Interviewer: What is the target?

Designer: It is a DUF3140 domain-containing protein from a Nocardioides species, possibly just one domain of it. The binder is a nanobody. All structures and changes in binding here are computed, not measured.

Interviewer: Here is the target sequence: MAESHISDELWQEFHEVVNMTSRELSDWLRTDATQEDGQLVEPDSVLPEHEIGTQVVAILAKRRTDLTPDDVDTMQQVVDQVRTIRGDEPEPEAYDDDLRRTLMLFGHDPLKPAGA

And the starting nanobody: QVQLQESGGGSVQAGGSLRLSCVASGSFVFLYTMDWYRQAPGKQRELVAGINLFGRTKYGDFVKGRFTISRDNAKNTVYLQMDSLKPEDTAVYYCAASQPLPGSRSYRYWGHGTQVTVSS

The predicted pose of the binder on its target:
Amino acid sequence: MAESHISDELWQEFHEVVNMTSRELSDWLRTDATQEDGQLVEPDSVLPEHEIGTQVVAILAKRRTDLTPDDVDTMQQVVDQVRTIRGDEPEPEAYDDDLRRTLMLFGHDPLKPAGA
Amino acid sequence: QVQLQESGGGSVQAGGSLRLSCVASGSFVFLYTMDWYRQAPGKQRELVAGINLFGRTKYGDFVKGRFTISRDNAKNTVYLQMDSLKPEDTAVYYCAASQPLPGSRSYRYWGHGTQVTVSS
């Protein structure tokens, strides 16, 4: 069995950043793949821009003890990228549709209400 | 660290065509809005065309209809097809990449440029 060590900090950060469930993200990626503006190649293929989100869906379906070193690397990259895009985040009105879609590729919906 | 490498510039006679390419390297470069800018001697750098990760395009007023931007996210490459070239199109053409950020904020990386020369 693979031994994977993820810090409590990264575990916590990932689940704070990824605020979509695996089902929400999976459904959204499928819907996004059919959008006219995105120009799809084939219905069953994974678009290059959807690869990271597909990995996030898979990670969300695993127990913490089943994470591989590649999963942990992906989780770190997701946290880093979402934080970079969000920055010192302004009001929700600063997120146009394209920016929101970009964050949702990582499993983060910036317009999703916190906890409530 | 995003690095951008342009190619495809050169000399062509008026009415001719050129295709510019820009290869991007770095983490998550597929997210970036990719733009072509140009700068002729003594002039300000100006937008030629842009395309975001979802394929949404924009063009400078002076080039609409003659130039076409496209991208291949699998190759991290953006293209500028330039048709019906005029001597006024002579400039250094720069590839630029902008990470999407809220509001009007943008962090931008630039290529080194490729010379396009259109002779009459």

What is the site like?

Designer: It is mostly helical. The target offers hydrophobic residues such as I52, I85 and F106, acidic ones such as E49 and D98, and the basic R101. From the nanobody, numbered sequentially rather than by an antibody scheme, CDR1 lies against I52, E49 and F106, CDR2 faces D98 and R101, and CDR3 reaches I85 and the loop around E89. Each mutant is compared with the baseline, the best design so far.

Interviewer: What do F54R and P102A do together?

Designer: The modelled interface improves, and both join the baseline. In CDR2, F54 rests on the target's D98 and R101, whereas R54 forms a salt bridge with D32, while still lying against the like-charged R101. In CDR3, A102 gives up proline's contacts with the target's A94 and L99 but makes a backbone hydrogen bond with I85, plausibly because alanine has the amide hydrogen that proline lacks. The binder's R105 also gains a bond to that backbone. Neither change can be credited alone.

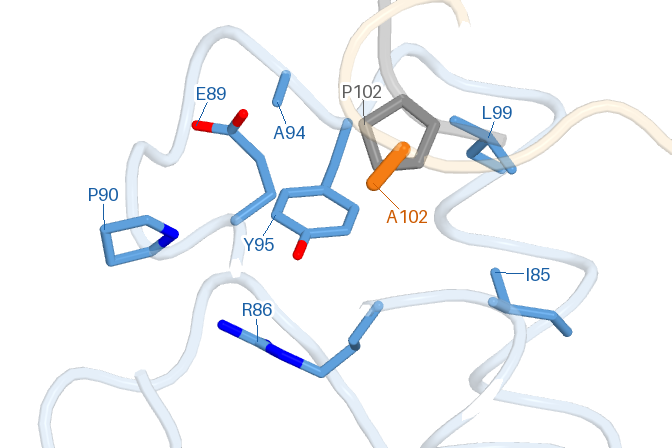
P102A near the target's I85, E89 and Y95, with the old side chain gray, the new one orange and target residues blue. Throughout, dashed lines are the polar contacts of just the one model drawn; the text follows the consensus of the predictions, so the two can differ.

Interviewer: What about R54K with R105V?

Designer: That is a large predicted loss, with no reliable binding pose. Lysine keeps the charge that R54 offers the target's D32, but valine's side chain cannot replace the hydrogen bonds from R105, in CDR3, to the backbone of I85 and R86. Either could be responsible.

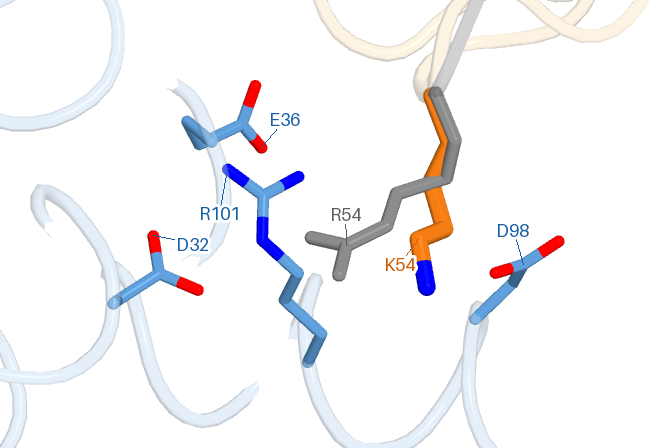
R54K beside the target's D32, E36, D98 and R101.

Interviewer: And F28D, in CDR1?

Designer: It is predicted to bind far more weakly and finds no convincing placement. The F28 ring sits against the target's I52, Q77, Q81 and F106. A small, charged aspartate probably cannot cover that partly hydrophobic patch.

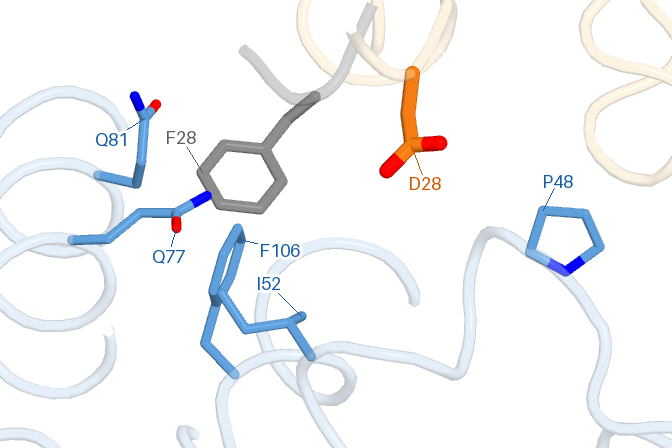
F28D among the target's I52, Q77, Q81 and F106.

Interviewer: How does L53F with R105G fare?

Designer: It comes out behind in the prediction. In CDR2, L53 touches the target's D98, while the bulkier F53 meets T102 instead. G105 loses arginine's hydrogen bonds to the backbone of I85 and R86, a plausible cost, though the two effects cannot be separated.

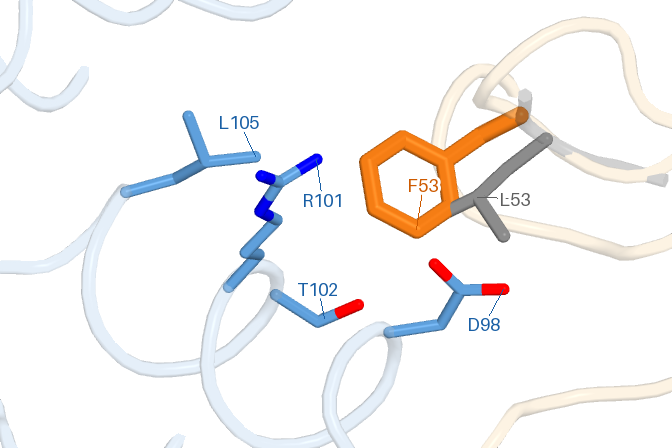
L53F near the target's D98, R101, T102 and L105.

Interviewer: Suppose F30H is paired with A102F?

Designer: The modelled interface deteriorates sharply, leaving no dependable pose. Histidine is more polar than the CDR1 phenylalanine that lies against the target's E49. Meanwhile, a ring at 102 may crowd the spot where alanine fits against R86, E89 and Y95.

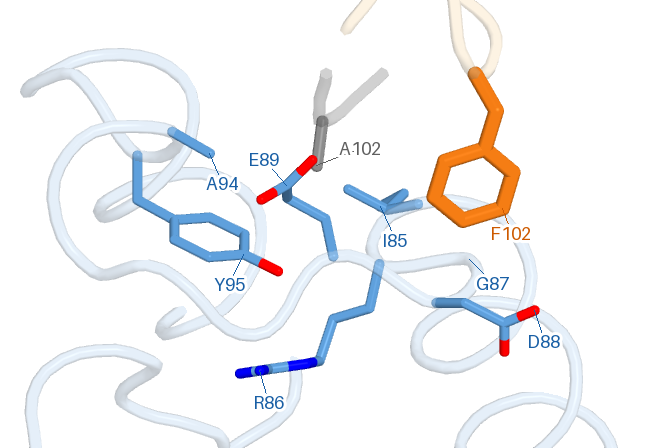
A102F laid onto the earlier pose, near the target's I85, R86, E89 and Y95.

Interviewer: And F30Y with Q99M?

Designer: This pair is expected to reduce affinity greatly, and its pose is uncertain. Tyrosine adds a hydroxyl to the ring beside the target's E49, and methionine removes the amide of Q99, a CDR3 residue that only grazes Q81 and I85. Those contacts do not explain so large a drop.

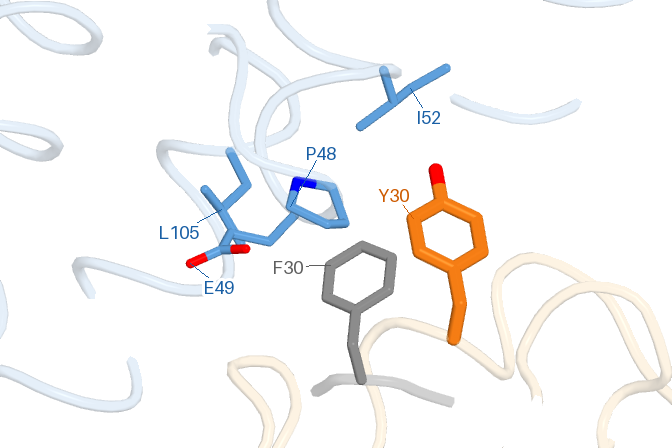
F30Y beside the target's P48, E49, I52 and L105.

Interviewer: What does F30K do by itself?

Designer: It falls far behind in the prediction, without a settled pose. One might expect lysine to pair with the target's E49, but the result suggests that nonpolar packing matters more at this position than an opposite charge.

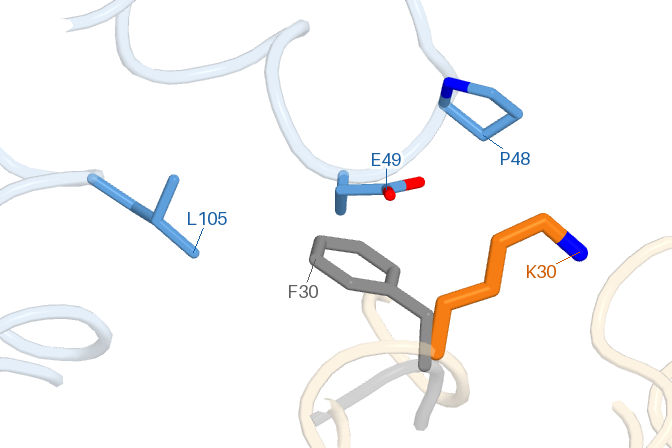
F30K near the target's P48, E49 and L105.

Interviewer: What happens with F28I?

Designer: The predicted loss is large, and no credible pose emerges. Isoleucine is hydrophobic too, so that property alone seems insufficient. A short, branched side chain probably cannot span the target's I52, Q77, Q81 and F106 as a flat ring does.

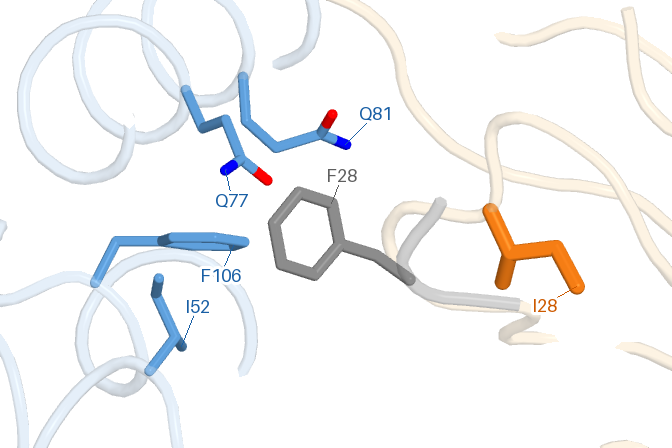
F28I laid onto the earlier pose, among the target's I52, Q77, Q81 and F106.

Interviewer: How about K58N, in CDR2?

Designer: It is predicted to bind more tightly and is carried forward. Neither lysine nor asparagine makes lasting contact with the target, so the effect seems indirect. Elsewhere, the binder's F30 gains packing against L105 and its G103 forms a backbone hydrogen bond with A94, while its L53 loses contact with D98.

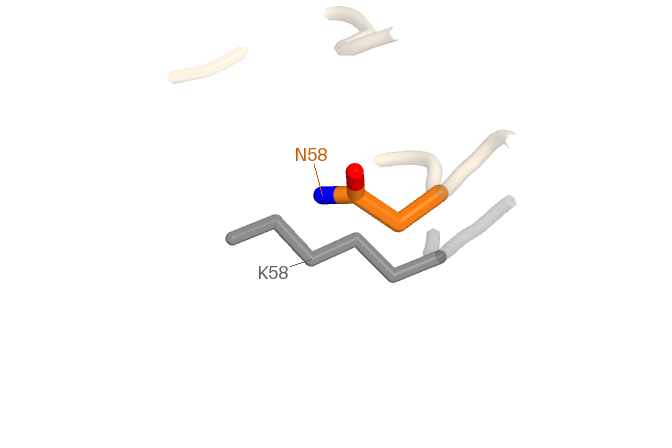
K58N, with no target residue close enough to be drawn.

Interviewer: What comes of A102K with G103P?

Designer: The modelled interface deteriorates badly, and the binder has no clear placement. Both original CDR3 residues bond backbone to backbone, A102 with the target's I85 and G103 with A94. Lysine may be too long for this close approach, while proline restricts the loop and cannot donate a hydrogen bond.

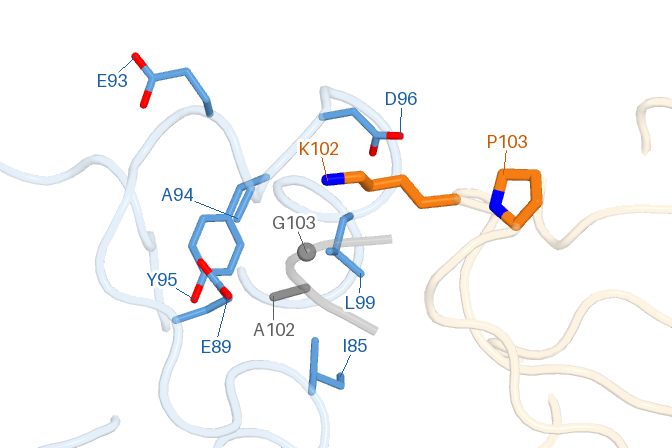
A102K and G103P laid onto the earlier pose, near the target's I85, E89, A94 and Y95.

Interviewer: And F28S with L101A?

Designer: Together they are expected to reduce affinity. S28 keeps none of the ring's contacts with the target. In CDR3, L101 packs against T84 and I85, whereas A101 merely brushes I85 and L99. The bond from the binder's G103 to A94 also goes. Both changes remove nonpolar surface, so both may contribute.

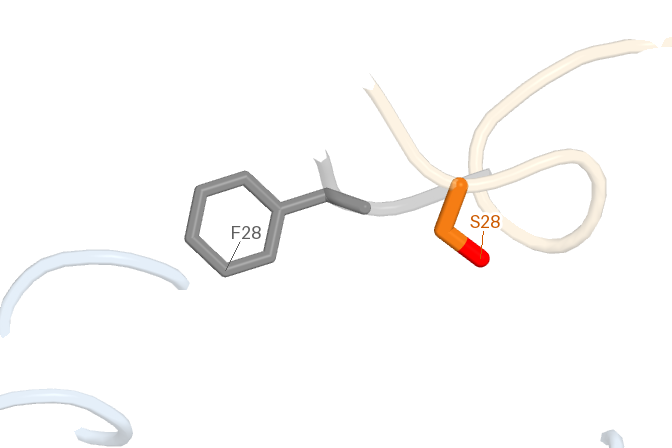
F28S with the old binder laid onto the new pose, and no target residue close enough to be drawn.

Interviewer: What about R54K alone?

Designer: It comes out about level in the prediction, so the baseline keeps arginine. Here R54 forms its salt bridge with the target's E36. K54 loses that and lies against D98, still near R101, and the binder's F30 slips off L105. Either positive side chain seems acceptable, which points to R105V in the earlier pair, although that baseline differs.

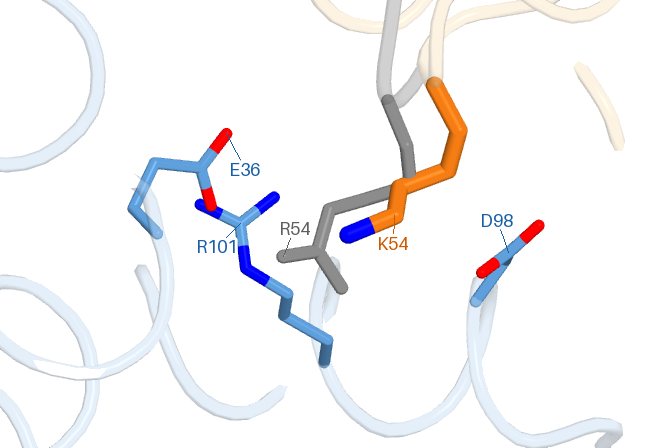
R54K near the target's E36, D98 and R101.

Interviewer: What is the result of F30M with S104R?

Designer: It is a predicted gain, and both enter the baseline. The contacts do not explain it. F30 touches the target's E49, L105 and F106, but M30 keeps only E49. Neither S104 nor R104, in CDR3, holds a steady contact, and the binder's R105 loses its bond to I85. Methionine is evidently tolerated, but the credit cannot be assigned.

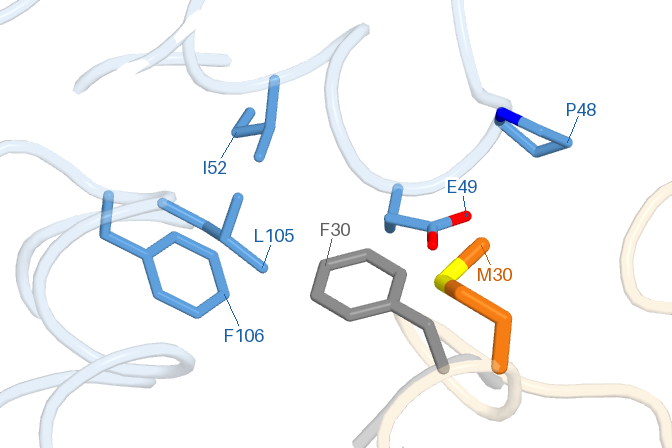
F30M beside the target's E49, L105 and F106.

Interviewer: And R105G on that baseline?

Designer: This mutant is predicted to bind much more weakly. R105 only skims the target's I85, R86, G87 and E89, yet with glycine the binder loses both the R54 salt bridge to E36 and the G103 bond to A94. Its R104 gains hydrogen bonds to the backbone of T84 and I85, apparently without compensating. R105 may help hold CDR3 in shape, or supply useful charge near an acidic surface.

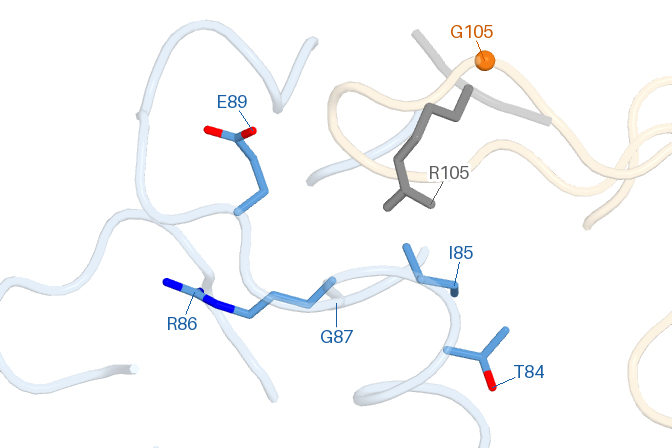
R105G near the target's I85, R86, G87 and E89.

Interviewer: How do R54G and L101V fare together?

Designer: They come out far behind in the prediction, with no trustworthy pose. Glycine removes the side chain that pairs with the target's E36 and lies along R101. Valine has less reach than leucine toward T84 and I85. Weakening two separate contact points may be too much.

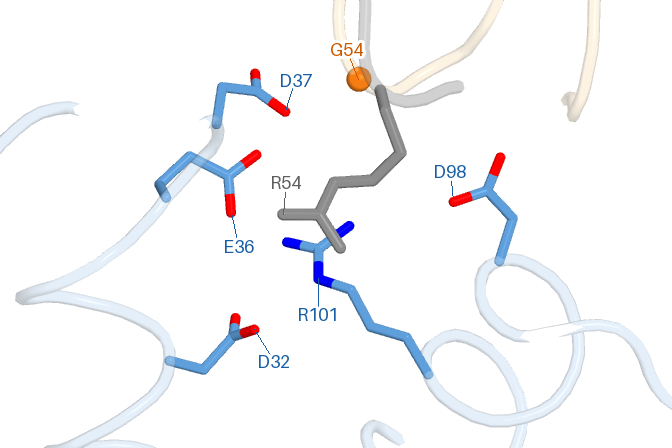
R54G laid onto the earlier pose, near the target's D32, E36, D98 and R101.

Interviewer: What about R54F with R108L?

Designer: The predicted loss is substantial. F54 packs against the target's D98, R101 and T102 but cannot form the E36 salt bridge. The binder's R56 gains packing on D98, while its L31 loses T102 and its G103 loses A94. Position 108, in CDR3, has no stable contact either way. Removing two positive charges may hurt against this acidic target, though neither change is isolated.

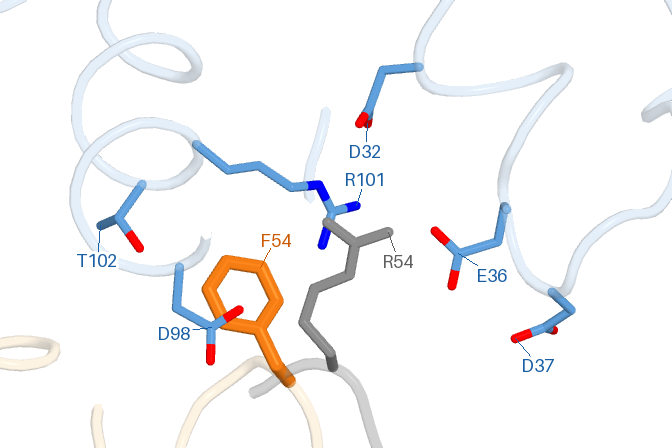
R54F near the target's E36, D98, R101 and T102.

Interviewer: What does F28Q do?

Designer: The modelled interface deteriorates severely, and no pose is well supported. Glutamine could in principle hydrogen-bond with the target's Q77 or Q81, but it probably cannot replace the ring's packing against I52 and F106.

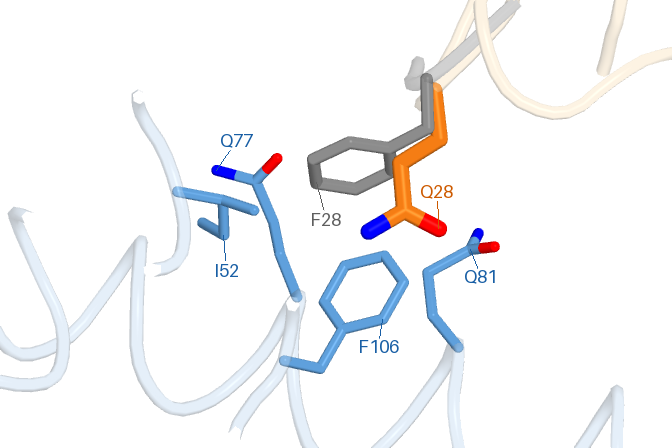
F28Q laid onto the earlier pose, among the target's I52, Q77, Q81 and F106.

Interviewer: And L31E, in CDR1?

Designer: It is expected to reduce affinity sharply and gives no reliable pose. Leucine rests against the target's T102 and F106. Glutamate would put a charge on that largely nonpolar surface, and the acidic E49 and D98 nearby may repel it.

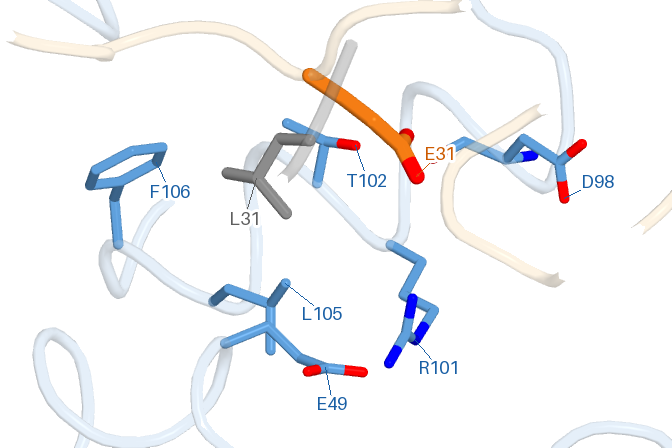
L31E laid onto the earlier pose, near the target's E49, D98, T102 and F106.

Interviewer: What happens with F28L and N52R?

Designer: They are predicted to bind far more weakly, without a convincing placement. Leucine removes the ring from the target's I52 and F106 patch. In CDR2, N52 hydrogen-bonds to D98, and arginine, despite its complementary charge, may be too long there. The blame cannot be divided.

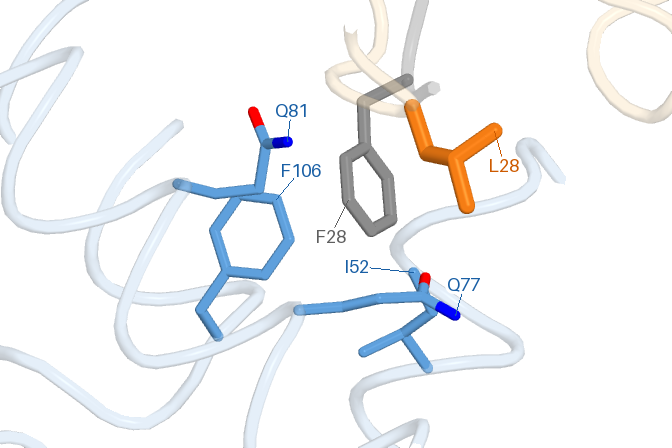
F28L among the target's I52, Q77, Q81 and F106.

Interviewer: Which design is best overall?

Designer: The one carrying F30M, F54R, K58N, P102A and S104R. It comes out far ahead of the start in the prediction, although its modelled interface is only moderately confident.

Its sequence is: QVQLQESGGGSVQAGGSLRLSCVASGSFVMLYTMDWYRQAPGKQRELVAGINLRGRTNYGDFVKGRFTISRDNAKNTVYLQMDSLKPEDTAVYYCAASQPLAGRRSYRYWGHGTQVTVSS

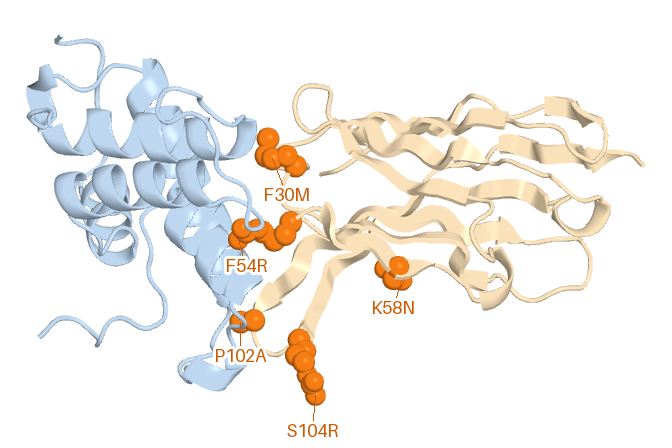
The whole final complex, with the target pale blue, the binder pale orange and the side chains that differ from the start as orange spheres.

Interviewer: So what does this target want from a binder?

Designer: In CDR1, the predictions favor phenylalanine at 28 against the target's I52 and F106, leucine at 31 against T102 and F106, and a nonpolar methionine or phenylalanine at 30 beside E49.

In CDR2, they favor arginine or lysine at 54, near the target's acidic D32, E36 and D98. The best design also holds D98 through a hydrogen bond from N52, packing from L53 and a salt bridge from R56, and does better with asparagine than lysine at 58.

In CDR3, the favored arrangement has Q99 hydrogen-bonded to the target's Q81, L101 against T84 and I85, and the small A102 and G103 bonding backbone to backbone with I85 and A94. The binder's R105 is worth keeping despite its slight contact.

The predictions argue against replacing the ring at 28, putting lysine at 30 or glutamate at 31, and removing the side chain at 105. On the weaker evidence of paired changes, they also discourage bulk at 102, proline at 103, a shorter side chain at 101 and losing the positive charge at 54.